# A two-helix minibinder against a bacterial hemerythrin-like domain

A methionine sits at the heart of this site, its flexible, oily side chain reached by both helices of the starting binder. The target is a hemerythrin-like domain-containing protein from bacteria, and the binder has 75 residues. All structures and binding effects described here are computed predictions, not measurements.

Target sequence: MIITNYMRDEHRECDELFADAEKSVIDGDFGEAEKKFLLFANETLKHFKKEEESLFPTFEEISGSTEGPTRIMKFEHEQVRGLIGKMAEAIENKETDAYLSLAESMMILLQQHNMKEEQMLYAMCDRVIPQDKKEETLEAMKETVL

Starting binder: QKVDKKLLKEALDLAVEVMKVSLKINKNAKKKKAAKKAGDKKDAKKAQKEVEKLNKKFSKLFKKFKKIFKKLQNQ

Backbone model:
Amino acid sequence: MIITNYMRDEHRECDELFADAEKSVIDGDFGEAEKKFLLFANETLKHFKKEEESLFPTFEEISGSTEGPTRIMKFEHEQVRGLIGKMAEAIENKETDAYLSLAESMMILLQQHNMKEEQMLYAMCDRVIPQDKKEETLEAMKETVL
Amino acid sequence: QKVDKKLLKEALDLAVEVMKVSLKINKNAKKKKAAKKAGDKKDAKKAQKEVEKLNKKFSKLFKKFKKIFKKLQNQ
Repeated sequence: MIITNYMRDEHRECDELFADAEKSVIDGDFGEAEKKFLLFANETLKHFKKEEESLFPTFEEISGSTEGPTRIMKFEHEQVRGLIGKMAEAIENKETDAYLSLAESMMILLQQHNMKEEQMLYAMCDRVIPQDKKEETLEAMKETVL
Repeated sequence: QKVDKKLLKEALDLAVEVMKVSLKINKNAKKKKAAKKAGDKKDAKKAQKEVEKLNKKFSKLFKKFKKIFKKLQNQ
């Protein structure tokens, strides 16, 4: 449960930052939108780094599975990274409609990505990773810097 | 605590199947959006029907995953 609770809370935090950035774009405040979007992007990329460098390798080693759920989640991480770049460009160019179209795609991708992790992958991590290793992994993730 | 490797393998395989169906849903949702933009109502309806079929498959596979994972939790 400790992996699921920690990572789900991060998903909710990223969701809030995403909504804040979109509100700023809708309001036409691109200075604020740039700041809010950078907060969203940095927290999302750091969250992926925690998974890719600490959580997923630990789960892969213990489960014996490198071609399973973690591979698909990493593939979706690359899709999110691509959208972040395009959305940042839309803000820089003050292109409201382009941003909102990309944001719709991002929202759908993240909602499905996060649900699959929260309902399946993180739950498996909590069941399969021994308690002392979970605590060690959680500590490493909390120390992750972008 | 030692984990039943057969149950874990089943749970991993079902999770992958759920995730692959999710990717197909996204692909067909994109097809629907493109067809609507092009004014092709027939292709948009075809893509929507495929999304509906895939949503049912997703739900069925996810339910199977939950059953297997519950067995894994109860060991």

That methionine is the target's Met120. The binder's first helix runs from the target's Phe59 and Pro69 past Lys116 toward Glu104, while its second lies along Met115, Met120, Met124 and Arg127. All replacements are in the binder. Each variant is compared with the parent, the best design up to that point, and only a predicted gain makes it the new parent.

## The nonpolar middle

Methionine in place of Val18, isoleucine in place of Met19 and valine in place of Lys20 bring a large predicted loss. No reliable docked structure emerges. In the parent, Val18 rests on the target's Met120, Lys20 only grazes its Ile72, and Met19 reaches its Pro69, Ile72, Met73, Lys116 and Met120. A shorter, branched isoleucine may be unable to fill that space, though the three replacements cannot be separated.

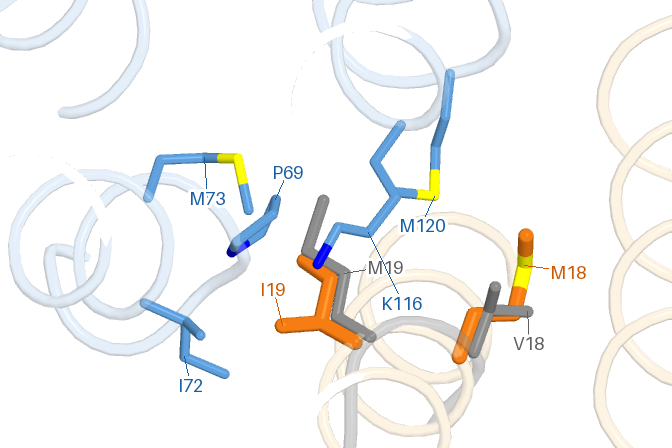
Isoleucine in place of Met19 and methionine in place of Val18, near the target's Pro69, Ile72 and Met120, with old side chains gray, new ones orange and target residues blue. In every panel, a dashed line is a polar contact in that particular model; some don't hold up in repeat predictions, and the text doesn't count them.

Isoleucine in place of Leu12, leucine in place of Asn26 and tryptophan in place of Phe65 give a predicted gain. Asn26 hardly meets the target, whereas leucine settles against its nonpolar Ile108 and Leu109. Tryptophan keeps the target's Met120 and Met124 and extends to Gln119. Ile12 retains the target's Phe59 and Pro69 but gives up Met124, and the binder's Leu8 leaves the target's Ser63. Broader nonpolar coverage plausibly explains the result, and all three replacements enter the parent.

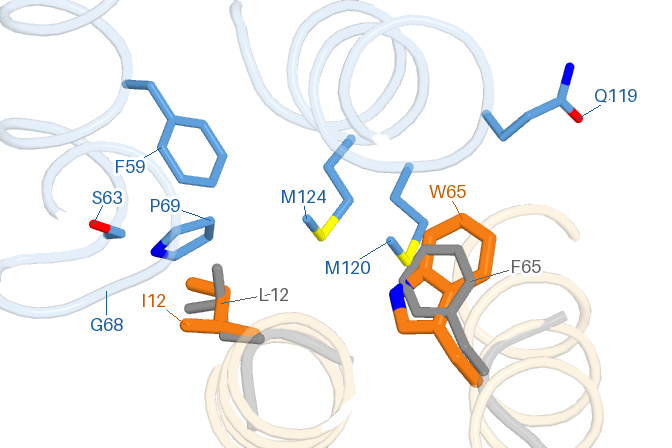
Isoleucine in place of Leu12 and tryptophan in place of Phe65, with the target's Phe59, Pro69, Gln119, Met120 and Met124.

## The flanks of the two helices

With isoleucine in place of Lys2, asparagine in place of Leu23 and glutamate in place of Lys33, the result is a predicted loss. Position 2 stays peripheral. Leu23 lies against the target's Ile72, Phe75 and Glu76, and asparagine trades this packing for a hydrogen bond to Lys116. Lys33 bonds to the target's Ser101 and forms a salt bridge with Glu104; glutamate, carrying the opposite charge, finds no lasting partner. Either sacrifice could account for the loss.

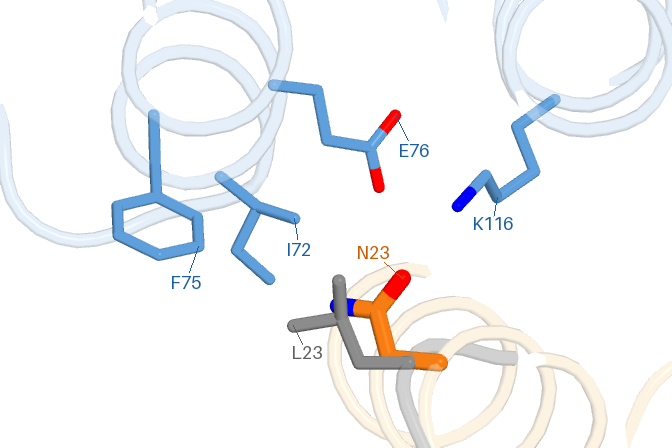
Asparagine in place of Leu23, among the target's Ile72, Phe75, Glu76 and Lys116.

A predicted loss also follows from glutamate in place of Ser22, methionine in place of Leu26 and tyrosine in place of Phe69. Glutamate lies against the target's Gln112 and Lys116, but loses serine's hydrogen bond to the lysine and forms no salt bridge. Methionine exchanges the target's Ile108 for Gln112. Tyrosine preserves the ring's packing and adds a hydrogen bond to the backbone of the target's Ala123, so the first helix seems the likelier source of trouble.

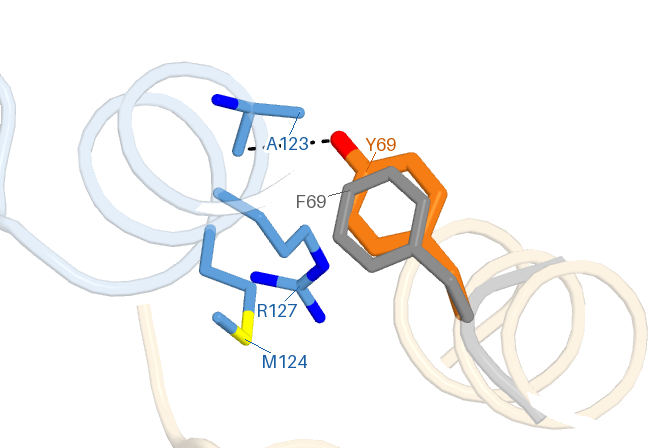
Tyrosine in place of Phe69, beside the target's Ala123, Met124 and Arg127.

Serine in place of Gln1, proline in place of Lys2 and alanine in place of Ser59 leave predicted binding about the same. The binder's tip loses a hydrogen bond to the target's Arg127, while its Ser22 picks up one to Gln112. Binder position 59 has no stable contact either way. These replaced side chains appear to contribute little.

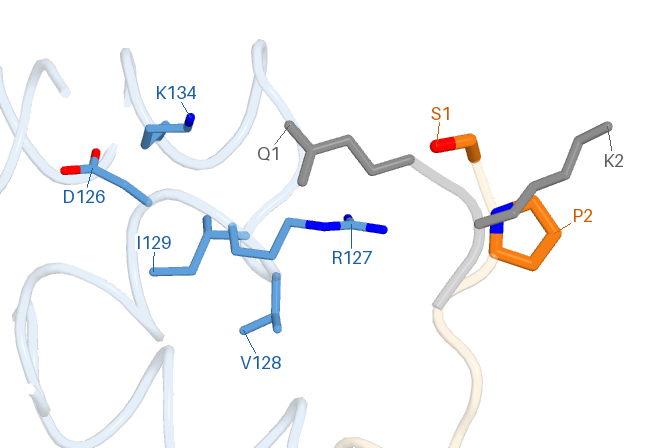
Serine in place of Gln1 and proline in place of Lys2, near the target's Arg127, Val128 and Ile129.

## The first helix, from Pro69 to Ser105 of the target

Valine in place of Lys5, proline in place of Val16 and tyrosine in place of Val18 produce a large predicted loss. The variant cannot be placed on the target with confidence. In the parent, Lys5 skims the target's Ile62, Val16 sits on its Gly68 and Pro69, and Val18 meets its Met120. Proline lacks the backbone hydrogen that a helix needs for bonding, making it a natural suspect, although the bulky tyrosine may contribute.

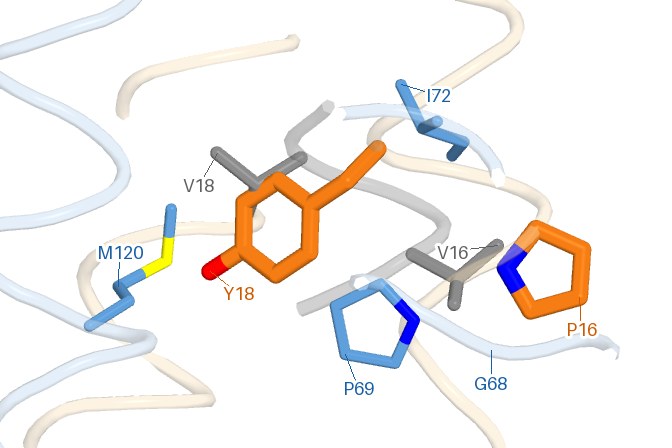
Proline in place of Val16 and tyrosine in place of Val18, overlaid on the parent's pose by the target's Gly68, Pro69, Ile72 and Met120.

Aspartate in place of Ser22 and glutamate in place of Lys30 yield a predicted gain. Where serine offers a hydrogen bond to the target's Lys116, aspartate forms a salt bridge and also bonds to Gln112, despite the like charge of the target's Glu76 nearby. Since glutamate at position 22 made no such bridge, reach seems to matter as well as charge. Glu30 adds a hydrogen bond to the target's Ser105, where Lys30 had no steady contact. The pair shares the credit and is carried forward.

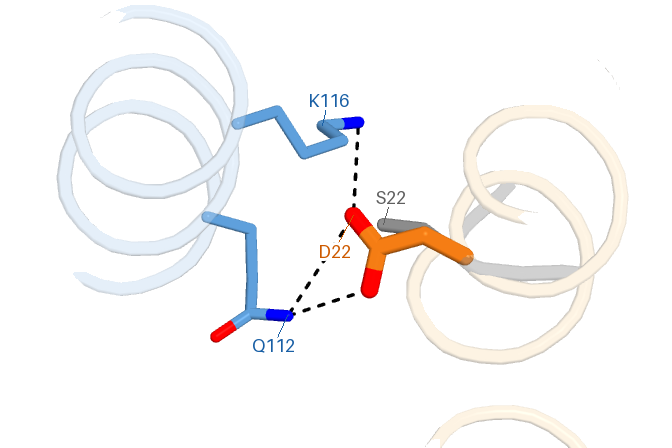
Aspartate in place of Ser22, with the target's Gln112 and Lys116.

Predicted binding is essentially unchanged by valine in place of Gln1, valine in place of Leu26 and arginine in place of Gln75. The smaller Val26 keeps the target's Gln112 but no longer reaches Ile108 or Leu109. The binder's Ala29 now covers Ile108, and its Lys2 and Arg75 make backbone hydrogen bonds with the target's Arg127. These additions may offset the missing leucine contacts.

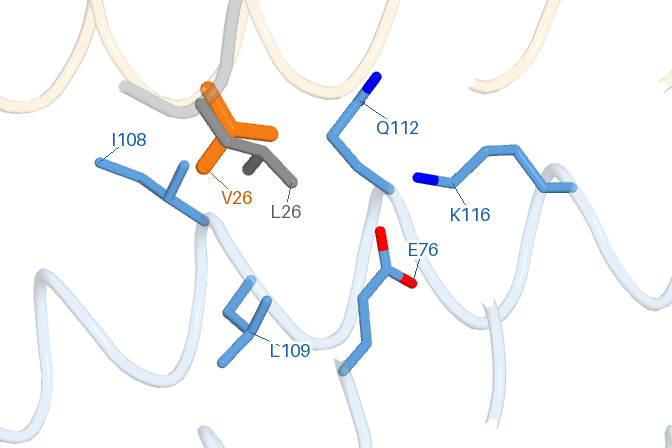
Valine in place of Leu26, facing the target's Ile108, Leu109 and Gln112.

Glutamine in place of Met19, leucine in place of Asp22 and leucine in place of Phe58 lead to a large predicted loss. Glutamine bonds to the backbone of the target's Pro69, but loses Met120 and puts an amide into largely oily surroundings. Leu22 packs against the target's Gln112, Met115 and Lys116, yet can make neither aspartate's salt bridge nor its hydrogen bond. Leu58 falls short of the target's Met115, which the phenyl ring touched. All three changes plausibly cost something.

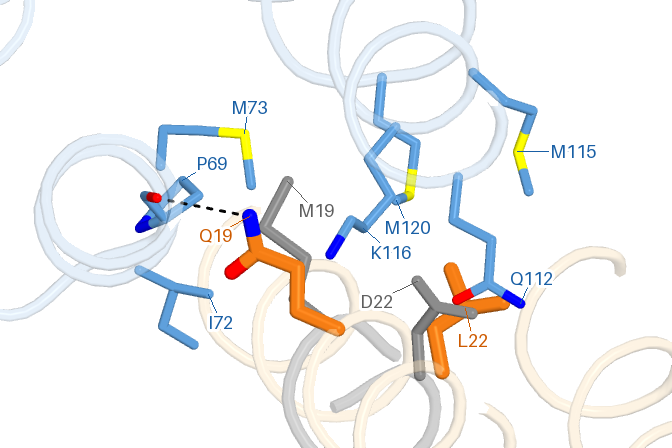
Glutamine in place of Met19 and leucine in place of Asp22, with the target's Pro69, Met73, Gln112, Lys116 and Met120.

## The chain ends and the Ile108 patch of the target

Arginine in place of each of Lys2, Val3 and Gln73 makes no appreciable predicted difference. Neither Arg2 nor Arg3 holds onto the target, so valine's contact with its Val128 disappears, while binder position 73 still only brushes the target's Arg127. The binder's Asp4 forms a salt bridge with that arginine, perhaps in compensation.

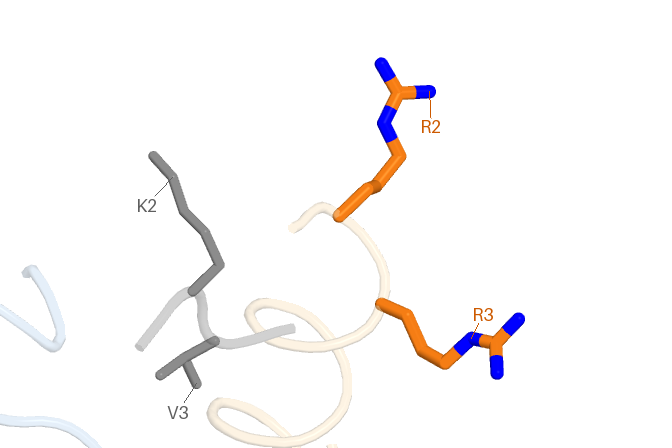
Arginine in place of Val3 and of Lys2, with the parent overlaid on the variant's pose and no target residue near enough to draw.

Phenylalanine in place of Leu26 and histidine in place of Lys33 register a predicted loss. The ring keeps the target's Ile108 and Leu109 but drops Gln112. Histidine bonds to the target's Ser101 and Glu104, yet the bonds from the binder's Lys33 and Glu30 to the target's Ser105 both vanish. Larger bulk at position 26 or shorter reach at 33 may unsettle this end of the helix.

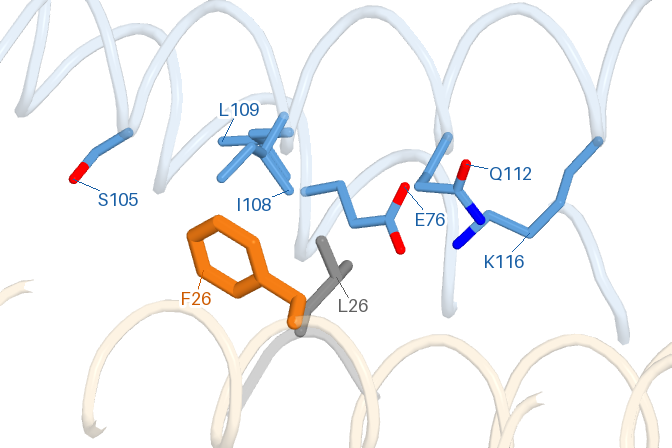
Phenylalanine in place of Leu26, near the target's Ser105, Ile108, Leu109 and Gln112.

For lysine in place of Val3 and alanine in place of Leu26, the outcome is a predicted loss. Lysine abandons the target's Val128, and the binder's Asp4 again pairs with the target's Arg127. Alanine is too short to reach any of leucine's partners. Because a similar change at position 3 was tolerated earlier, the emptied patch at the target's Ile108, Leu109 and Gln112 is the more likely cause.

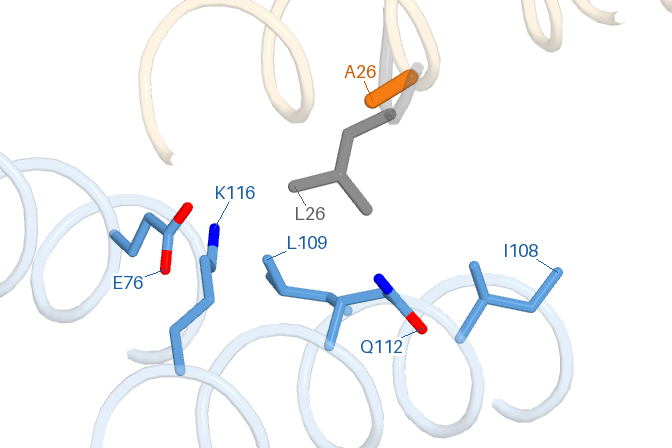
Alanine in place of Leu26, opposite the target's Ile108, Leu109 and Gln112.

Tyrosine in place of Phe69 and glutamate in place of Gln73 are neutral in the prediction. Tyrosine again keeps the packing on the target's Ala123, Met124 and Arg127 and bonds to the Ala123 backbone. Glutamate remains at the fringe of Arg127, with no salt bridge. The added hydrogen bond may merely repay the cost of taking a hydroxyl out of water.

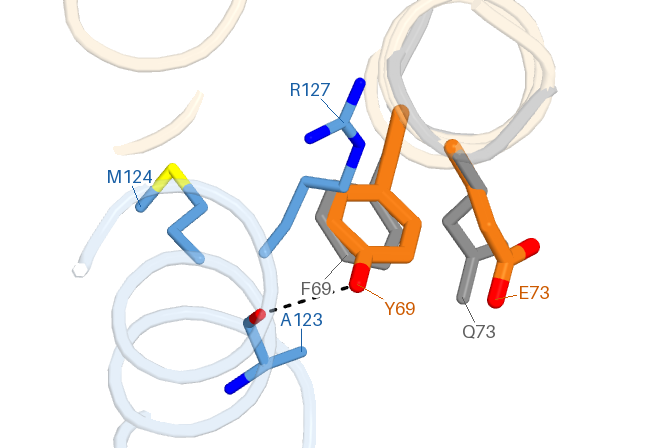
Tyrosine in place of Phe69 and glutamate in place of Gln73, with the target's Ala123, Met124 and Arg127.

Glutamine in place of Asp22, asparagine in place of Leu26 and glutamate in place of Gln73 amount to a predicted loss. Glutamine stays against the target's Gln112 and Lys116 without the salt bridge or hydrogen bond, and asparagine leaves the Ile108 patch. The binder's Glu30 also loses the target's Ser105. Glu73 is still peripheral and appeared in a neutral variant, which points to positions 22 and 26.

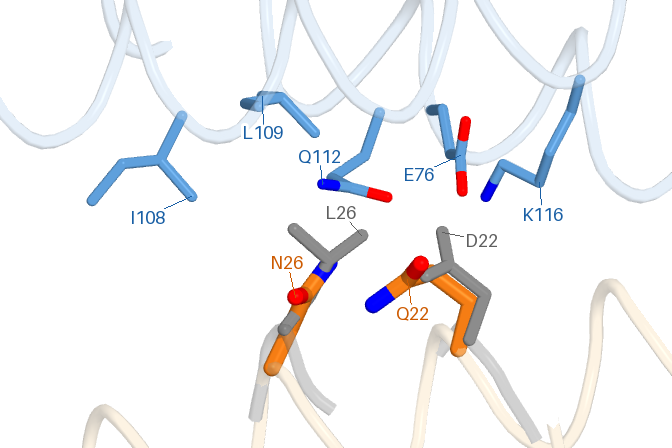
Glutamine in place of Asp22 and asparagine in place of Leu26, by the target's Ile108, Leu109, Gln112 and Lys116.

Tyrosine in place of both Val18 and Leu26 results in a predicted loss. Tyr18 adds the target's Lys116 to its Met120 contact, and Tyr26 keeps Ile108 and Leu109, trading Gln112 for a bond to the Ser105 backbone. However, the binder's Ile12, Met19 and Leu23 lose the target's Pro69, Met120 and Ile72, respectively. The large rings may shift the helix out of its close fit.

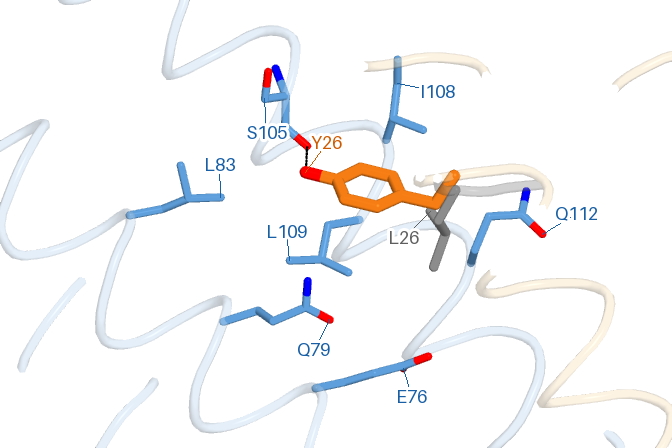
Tyrosine in place of Leu26, with the target's Ser105, Ile108, Leu109 and Gln112.

## The second helix over the target's methionines

Methionine in place of Trp65 and glutamine in place of Leu72 cause a large predicted loss. Methionine retains only the target's Met120, giving up Gln119 and Met124, and the binder's Phe69 slips from the target's Arg127 toward Met120. Glutamine keeps leucine's packing and backbone bond with Arg127. Removal of the broad indole ring is therefore the likelier explanation, though it is not tested alone.

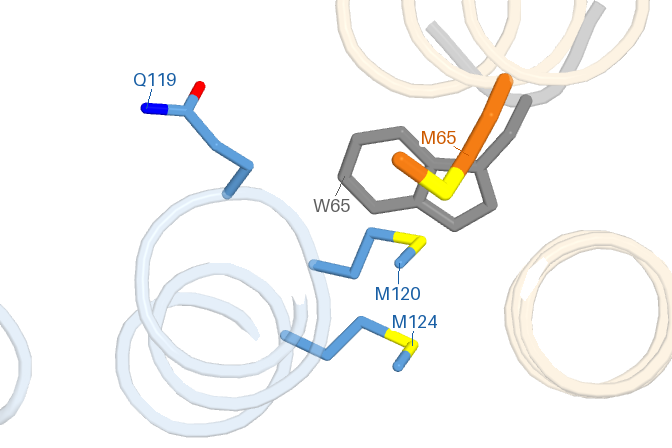
Methionine in place of Trp65, over the target's Gln119, Met120 and Met124.

## What the target asks of a binder

The best design overall carries Ile12, Asp22, Leu26, Glu30 and Trp65. It is a predicted gain over the start, with a confidently modelled interface.

Final binder: QKVDKKLLKEAIDLAVEVMKVDLKILKNAEKKKAAKKAGDKKDAKKAQKEVEKLNKKFSKLFKKWKKIFKKLQNQ

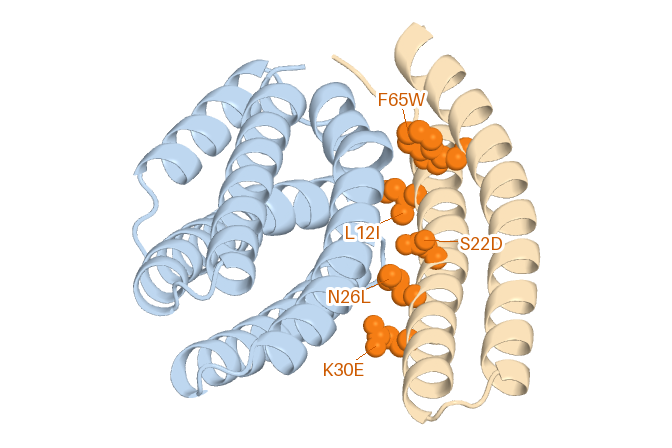
The whole final complex, with the target pale blue, the binder pale orange and side chains that differ from the start as orange spheres.

The predictions favor a nonpolar core around the target's Met120, with the caveat that every variant combines replacements. The binder's first helix supplies compact Val16 and Val18, a long, flexible Met19, and aliphatic Ile12 and Leu23. Its second supplies aromatic rings at 58, 62, 65 and 69, with tryptophan at 65 and either phenylalanine or tyrosine at 69.

Beside this core, the predictions favor a short acid at binder position 22 for the target's Lys116 and Gln112, and a medium-sized aliphatic residue at 26, leucine or possibly valine, for the Ile108 patch. The binder's Glu30 and Lys33 add hydrogen bonds to the target's Ser105 and Ser101, while its chain ends tolerate varied side chains.

The changes to avoid, on these predictions, are proline within the first helix, bulkier residues at 18, polar residues at 19 or 23, longer side chains at 22, tiny, polar or aromatic ones at 26, and removal of the rings at 58 or 65.